The target is a bacterial HepT-like domain-containing protein: MDVLELQTLASELADDAGVAAGALELAERRYAEGTPASFDSSAYHLSRCYNVIEQMGLRTAKVFENSLDDDKGWHTELIRRLSIRIPGVRPPLFSAEIRQPLQELRAFRHVFVHAYDLSVDPDKLALVLKYGRVVVDRLSALVSAFVAAVAKEQGLELPPVG

The starting design is an 81-residue minibinder: GREDFSPEEREALRAKLEQLRFYKEDLEEFIKEVETDEEYFALIARYFPGPNPTREEIVKYLKKVLKAIEKEIKELEEMLQ

Structure prediction before any mutation:
Amino acid sequence: MDVLELQTLASELADDAGVAAGALELAERRYAEGTPASFDSSAYHLSRCYNVIEQMGLRTAKVFENSLDDDKGWHTELIRRLSIRIPGVRPPLFSAEIRQPLQELRAFRHVFVHAYDLSVDPDKLALVLKYGRVVVDRLSALVSAFVAAVAKEQGLELPPVG
Amino acid sequence: GREDFSPEEREALRAKLEQLRFYKEDLEEFIKEVETDEEYFALIARYFPGPNPTREEIVKYLKKVLKAIEKEIKELEEMLQ
Repeated sequence: MDVLELQTLASELADDAGVAAGALELAERRYAEGTPASFDSSAYHLSRCYNVIEQMGLRTAKVFENSLDDDKGWHTELIRRLSIRIPGVRPPLFSAEIRQPLQELRAFRHVFVHAYDLSVDPDKLALVLKYGRVVVDRLSALVSAFVAAVAKEQGLELPPVG
Repeated sequence: GREDFSPEEREALRAKLEQLRFYKEDLEEFIKEVETDEEYFALIARYFPGPNPTREEIVKYLKKVLKAIEKEIKELEEMLQ
């Protein structure tokens, strides 16, 4: 890949990290309101937060792994695959530290989306919001580290990153 | 039929159909993962409603949801034919 392609990906991932952070912040504010309706809104925004992070992973995989993969099973294995180095292809995007928190977010999102008779349990929501905070607090640093690692491995020199 | 809907109405129906097909695919992968991945089942059971749901109870519930989505998709496809 060339410098422009990497700069484009870097900008897109940075924007995604910001969107995820905004969604989590809103989810946390809605939770603090403390009503059944606000808990549903909190869960919705947390689901949005996870969807953005999943998109970050898919965007990264599409750039580096599009020719290496079949379409089946990708979504199921996304977090695991983005948590490991693929030799000759790419460094990891996700650190080991956020792997389990991401799986908790994914599980909650699946239940929230597909269990249409549910009332959101505030205690379970509080737990998964904490997992979301662990992830979001680290996302920007993970993106920067990933971009730097790709540049080093590809022999690319990036302009100063802000 | 086709003559029963305006262009705007048909466009809205197609958008809904695409959304449902996406949800169907996501749900199909979800069911398969609950059936085959022990760690993922444990995470789902934590967040799923009710005390200590079994894998069979979760899968049965999700398959009912899948059938409802498939029926809605079929109805939309017929309306757009």

The site centres on the target's helical stretch from Gln100 to Ala115, where nonpolar Ala107, Phe108 and Val111 lie among charged and polar side chains. His75, Thr76 and Lys124 of the target flank it. The binder approaches mainly with helices 1 and 2, joined by a loop and helix 3.

Every structure and outcome here comes from computer prediction, and nothing is measured in an assay. Substitutions are always in the binder, and each variant is built on and compared with the best design so far.

## Variant 1

In helix 2, Tyr40 touches target Arg106, Ala107 and His110, and Leu43 touches Gln103 and Ala107. Tyr61 in helix 3 meets target Ala115 and Tyr116. Are Tyr40→Leu, Leu43→His and Tyr61→Pro bad news for predicted binding?

Prediction: Yes, they are bad news. His43 hydrogen-bonds to target Glu104, but Leu40 has no steady partner and the binder shifts. Losing the tyrosine contacts or putting proline in a helix could each be responsible.

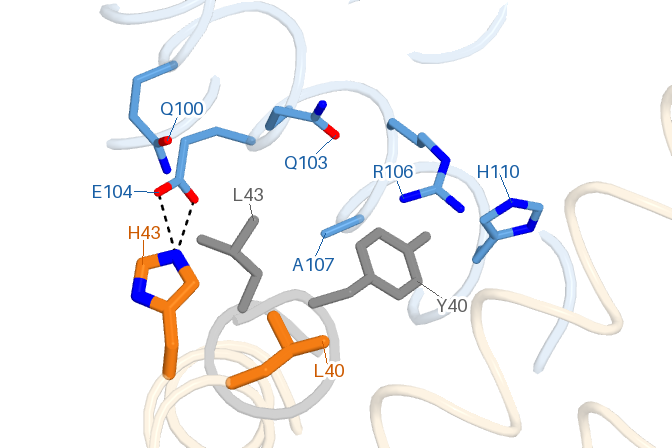
Leu43→His and Tyr40→Leu, with old side chains gray and new ones orange, beside target Glu104, Arg106 and His110 in blue. These views use one predicted model apiece and draw its polar contacts as dashes; a bond that most other predictions lack is treated as absent in the text.

## Variant 2

Tyr47 in helix 2 hydrogen-bonds to target Glu104 and rests against Ala107, Phe108, Val111 and Lys124. Does Tyr47→Trp make a stronger or a weaker predicted binder?

Prediction: A weaker one. Tryptophan keeps those partners and adds target Val128, so the contacts alone do not explain the loss.

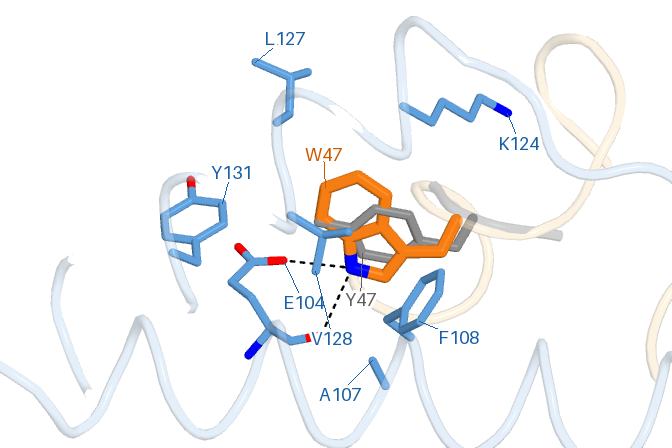
Tyr47→Trp among target Glu104, Phe108, Lys124 and Val128.

## Variant 3

Leu27 in helix 1 lies against target His114. Does Leu27→Phe gain or lose computed affinity?

Prediction: It loses affinity. Phe27 only grazes target His110, and His114 loses its hydrogen bond to binder Asp26 and its contact with binder Phe30. The ring may be too bulky here.

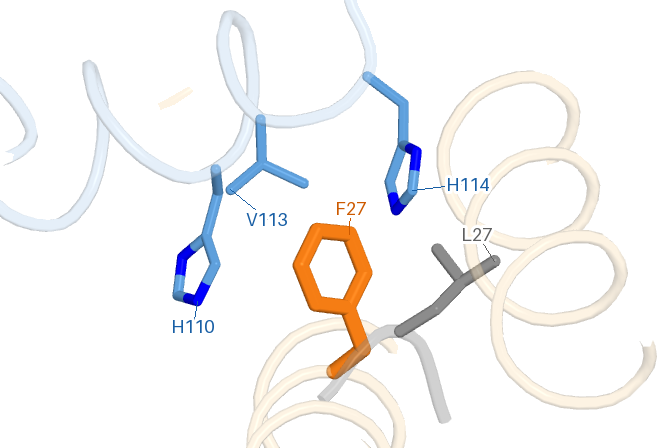
Leu27→Phe near target His110, Val113 and His114.

## Variant 4

Asp26 in helix 1 pairs with target Arg109 and His114. In helix 2, Ile44 and Tyr47 cover target Ala107 and Val111. Do Asp26→Ala, Ile44→Trp and Tyr47→Asn harm modelled binding?

Prediction: Yes, severely. The binder can no longer be placed reliably. A lost salt bridge, crowding at 44 and a missing ring at 47 are all plausible causes.

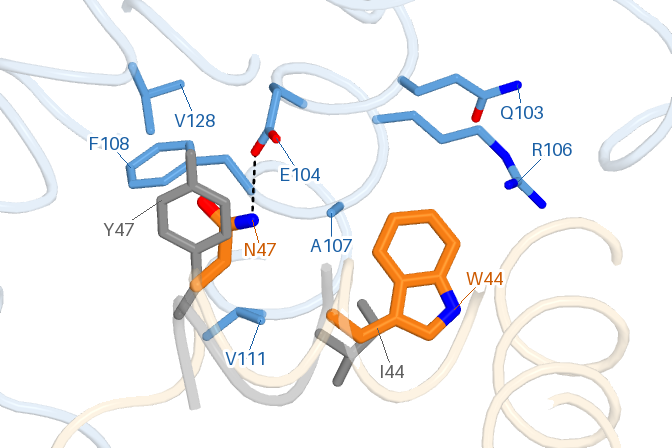
Tyr47→Asn and Ile44→Trp with target Glu104, Ala107 and Val111.

## Variant 5

Pro49, in the loop after helix 2, touches target Leu118. Should we expect stronger or weaker binding from Pro49→Arg?

Prediction: Weaker. Arginine finds no lasting partner. Proline restricts the backbone, so replacing it may loosen the loop as well as remove a nonpolar contact.

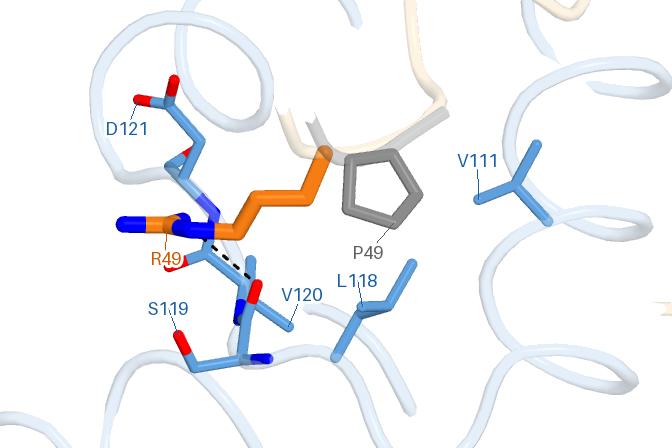
Pro49→Arg near target Leu118 and Asp121.

## Variant 6

In helix 1, Pro7 has no steady target contact and Tyr23 brushes target His114. Phe48 in the loop rests on target Val111. Do Pro7→Arg, Tyr23→Gln and Phe48→Tyr raise or lower predicted affinity?

Prediction: Neither; it is about the same, and the starting design stays. Tyr48 meets target Ala115 and makes a backbone hydrogen bond with Lys124, perhaps offsetting the lost Val111 contact. Arg7 and Gln23 add no contacts.

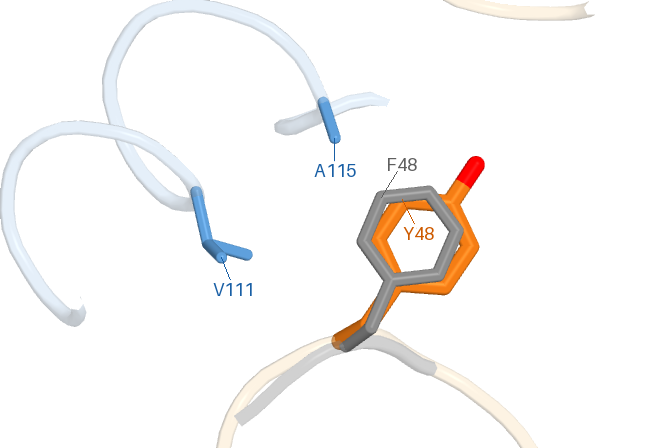
Phe48→Tyr beside target Val111 and Ala115.

## Variant 7

Tyr40 hydrogen-bonds to target His110, Phe48 touches Val111, and Leu62 in helix 3 just reaches His114. Do Tyr40→Trp, Phe48→Ile and Leu62→Val spell trouble for computed binding?

Prediction: Yes, serious trouble. No trustworthy arrangement of the complex emerges. Tryptophan may not fit where tyrosine does, but its effect cannot be separated from the other two.

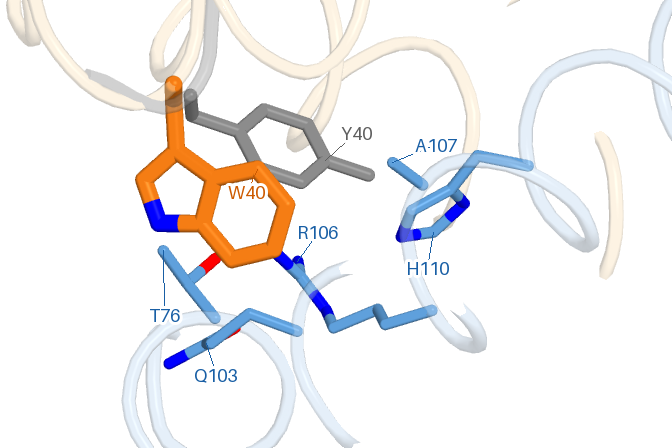
Tyr40→Trp with target Arg106, Ala107 and His110.

## Variant 8

Ile44 sits against target Ala107 and Val111. Which better describes Ile44→Val, a stronger predicted binder or a weaker one?

Prediction: A stronger one, and Val44 is carried forward. It touches both residues only lightly, and binder Leu43 leaves target Ala107. These reduced contacts do not explain the gain, though a smaller side chain may let helix 2 settle more comfortably.

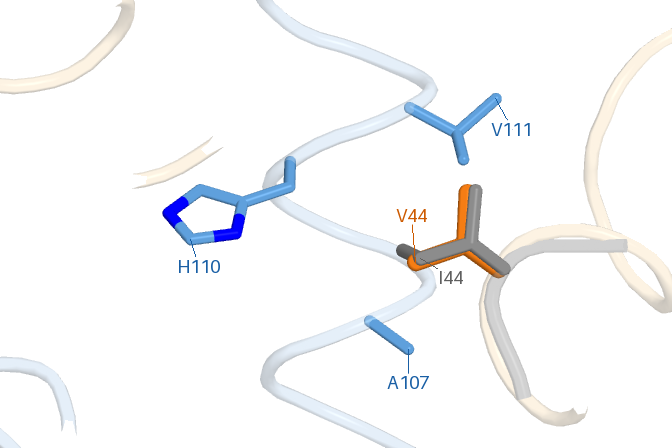
Ile44→Val facing target Ala107, His110 and Val111.

## Variant 9

Leu27 touches target His114, Leu43 now meets Gln103 and Glu104, and Pro49 lies on Leu118. Is modelled affinity gained or lost with Leu27→Gln, Leu43→Asn and Pro49→Met?

Prediction: Much is lost. Gln27 and Asn43 hydrogen-bond to target His110 and the Gln103 backbone respectively, and Met49 touches Leu118 and Asp121. However, target His114 loses its bond to Asp26 and its contact with Phe30, which may outweigh these additions.

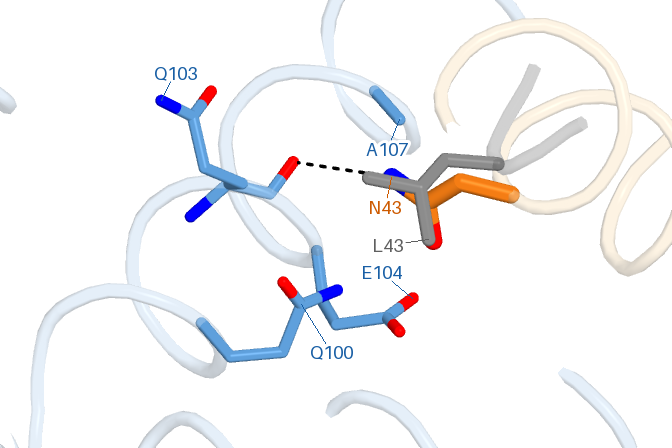
Leu43→Asn near target Gln103 and Glu104.

## Variant 10

Glu33 in helix 1 touches target Thr76 and forms a salt bridge with Arg106. Binder Asp37, in the following loop, has no steady partner, while Leu43 lies on target Gln103 and Glu104. Are Glu33→Asp, Asp37→Tyr and Leu43→Ser bad news for predicted binding?

Prediction: No, they are good news, and all three are kept. Asp33 retains the salt bridge and hydrogen-bonds to target Thr76. Tyr37 rests on Thr76 and bonds to target Glu77, while Ser43 bonds to Gln103 and Glu104. Matching polar groups to polar surface probably helps, though no single substitution can take the credit.

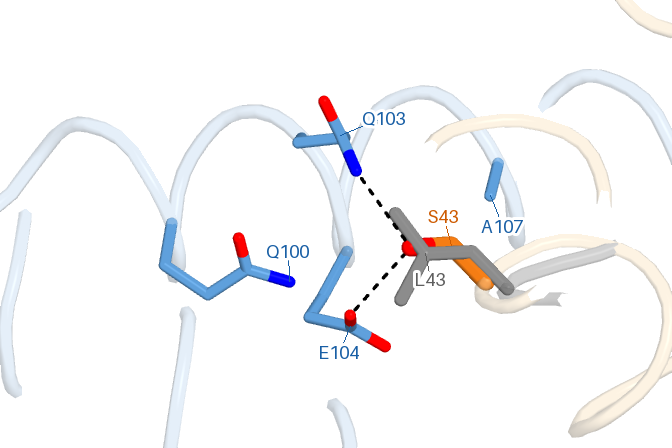
Leu43→Ser beside target Gln103 and Glu104.

## Variant 11

Phe30 in helix 1 covers target His110, Val111 and His114, while Pro49 and Tyr61 touch Ala115. Do Phe30→Gln, Pro49→Val and Tyr61→Met strengthen or weaken computed binding?

Prediction: They weaken it greatly, leaving the binder's placement uncertain. Polar glutamine may suit the patch around target Val111 poorly, but either accompanying substitution could also be responsible.

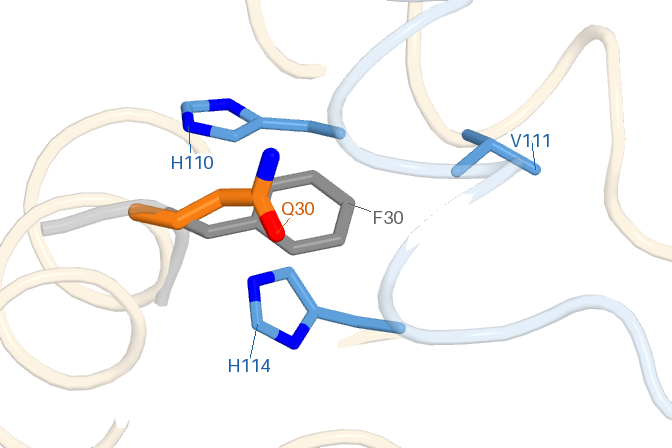
Phe30→Gln, with the variant laid onto the earlier design's pose, near target His110, Val111 and His114.

## Variant 12

Val44 now rests on target Ala107. Does Val44→Arg gain or lose predicted affinity?

Prediction: It loses a great deal. Arg44 touches target Ala107 and Val111 and hydrogen-bonds to His110, but lies close to Arg106. Binder Tyr40 loses its hold on Arg106 and Ala107 and its bond to His110. Charge repulsion and crowding are the likely costs.

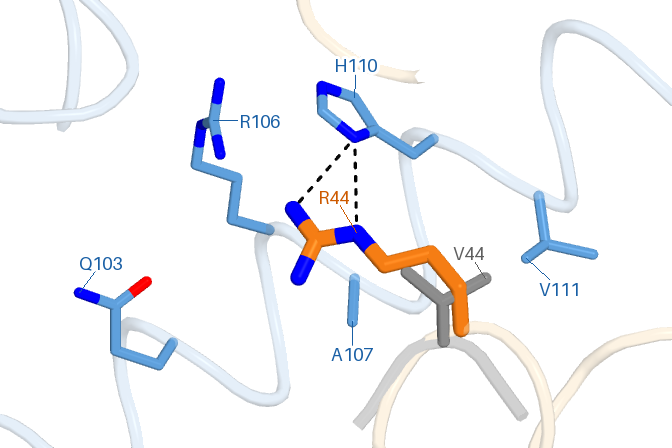
Val44→Arg among target Arg106, Ala107 and His110.

## Variant 13

Glu29 in helix 1 hydrogen-bonds to target His75 and forms a salt bridge with Arg106. Does Glu29→Asp hurt modelled binding?

Prediction: No, it makes little difference either way, and Glu29 stays. The shorter Asp29 still bonds to His75, and binder Tyr23 gains a bond to target His114. The lost salt bridge seems dispensable or compensated.

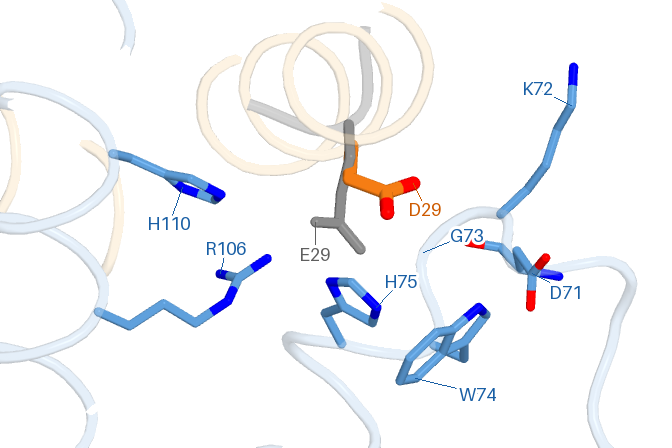
Glu29→Asp near target His75 and Arg106.

## Variant 14

Tyr47 bonds to target Glu104 and covers Ala107, Phe108, Val111 and Val128. Is Tyr47→Gly expected to bind more strongly or more weakly?

Prediction: More weakly. Gly47 merely skims target Phe112, Lys124 and Val128, and the binder shifts, pulling Asp26 and Leu27 off target His114. The ring probably serves as an anchor, and glycine may also destabilize helix 2.

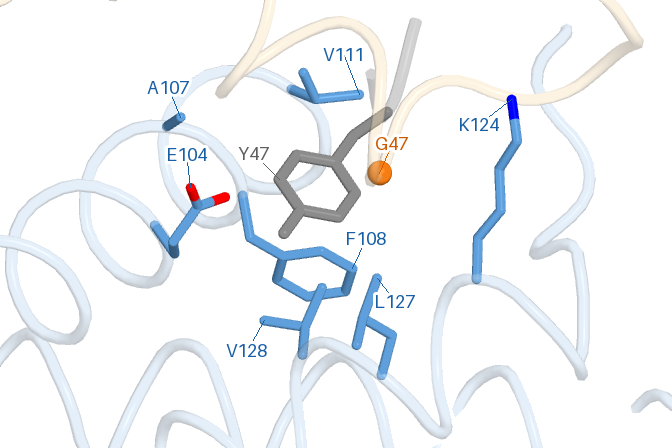
Tyr47→Gly with target Glu104, Phe108, Val111 and Val128.

## Variant 15

Glu29 engages target His75 and Arg106, Lys32 in helix 1 touches target Lys72, and Tyr40 spans Gln103, Arg106, Ala107 and His110. Does computed affinity rise or fall with Glu29→Ser, Lys32→Trp and Tyr40→Glu?

Prediction: It falls. The binder moves, Ser29 scarcely reaches target Glu77 and Arg106, and neither Trp32 nor Glu40 holds a contact. Losing Tyr40 is a plausible cause, though it is not isolated.

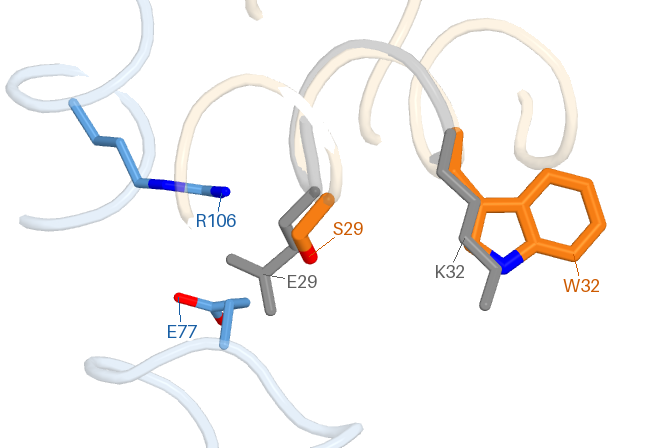
Glu29→Ser and Lys32→Trp, with the old binder laid onto the new pose, near target Glu77 and Arg106.

## Variant 16

Pro49 lies against target Ala115. Is Pro49→Val alone bad news for predicted binding?

Prediction: Yes, very bad news. Val49 reaches target Leu118, but the binder shifts, and Asp26 and Leu27 leave target His114. Since both arginine and nonpolar valine do worse here, proline's backbone constraint probably matters.

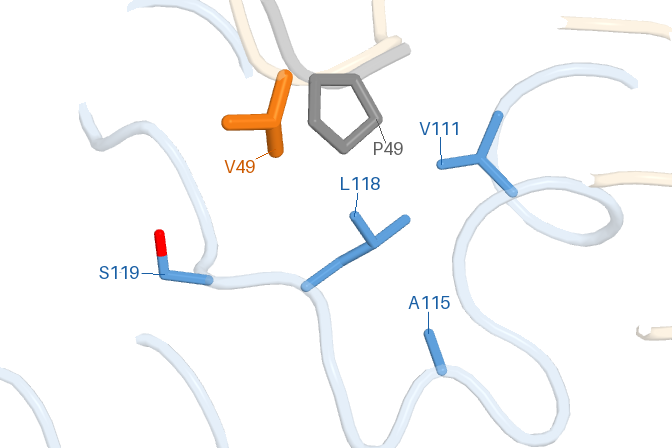
Pro49→Val beside target Ala115 and Leu118.

## Variant 17

Asp26 forms a salt bridge with target Arg109 and a hydrogen bond with His114. Leu27 also touches His114, and Lys32 meets target Lys72. Do Asp26→Phe, Leu27→Ala and Lys32→Thr give a stronger or a weaker modelled binder?

Prediction: A far weaker one. Phe26 lies against target Arg109, Val113 and His114, Ala27 touches His114 and adds a backbone hydrogen bond, and Thr32 has no steady partner. The new packing may be a poor replacement for aspartate's charge pairing, although the other substitutions could contribute.

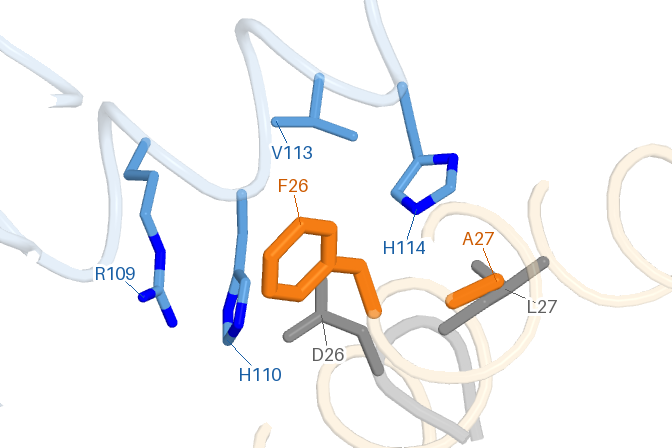
Asp26→Phe and Leu27→Ala near target Arg109, Val113 and His114.

## Variant 18

Tyr23 brushes target His114, Phe30 covers His110, Val111 and His114, and Glu39 in helix 2 makes a backbone hydrogen bond with target Gln103. Do Tyr23→Lys, Phe30→Met and Glu39→Ser gain or lose predicted affinity?

Prediction: They gain affinity and are kept. Lys23 settles against target His114, Met30 retains phenylalanine's partners, and Ser39 adds a side-chain bond to Gln103. Binder Tyr40 also gains a bond to the backbone of target Ala107. Flexible packing and added hydrogen bonds may share the credit.

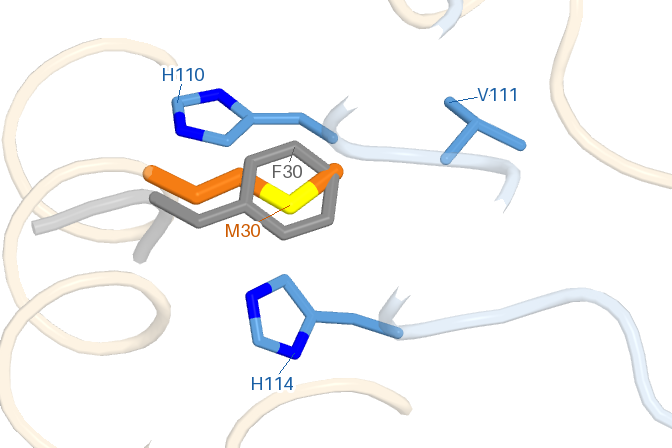
Phe30→Met against target His110, Val111 and His114.

## What this target wants

The best design overall combines variants 8, 10 and 18 and is predicted to bind far better than the start: GREDFSPEEREALRAKLEQLRFKKEDLEEMIKDVETYESYFASVARYFPGPNPTREEIVKYLKKVLKAIEKEIKELEEMLQ

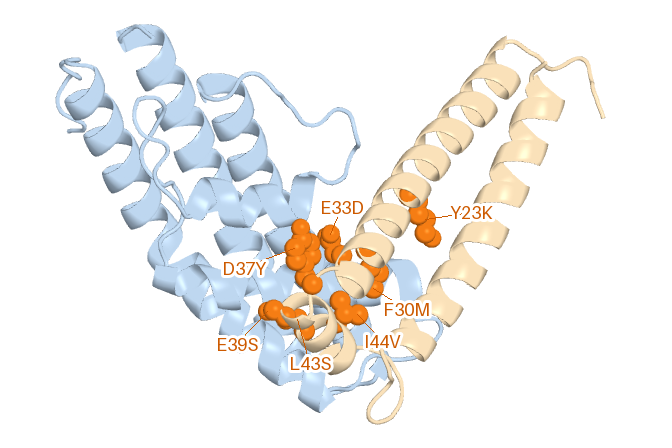
The final complex, with the target pale blue, the binder pale orange and side chains that differ from the start as orange spheres.

Along binder helix 1, the predictions favor aspartate at 26 to pair with target Arg109 and His114, supported by leucine at 27 and a nonpolar side chain such as methionine at 30. Many poorer variants lose the bond between Asp26 and His114, even when the substitution lies elsewhere.

Along helix 2 and the next loop, they favor small, nonpolar valine at 44 opposite target Ala107, tyrosine at 47 to combine packing with a bond to target Glu104, and proline at 49. Single substitutions support each of these. Tyrosine at 40 and hydrogen-bonding side chains at 33, 37, 39 and 43 also appear favored, on evidence from combined substitutions only.

The predictions disfavor a large positive side chain at 44 beside target Arg106, phenylalanine at 27, enlarging or removing the ring at 47, and replacing Pro49. Added contacts alone do not ensure a better predicted binder, especially when they disturb those already in place.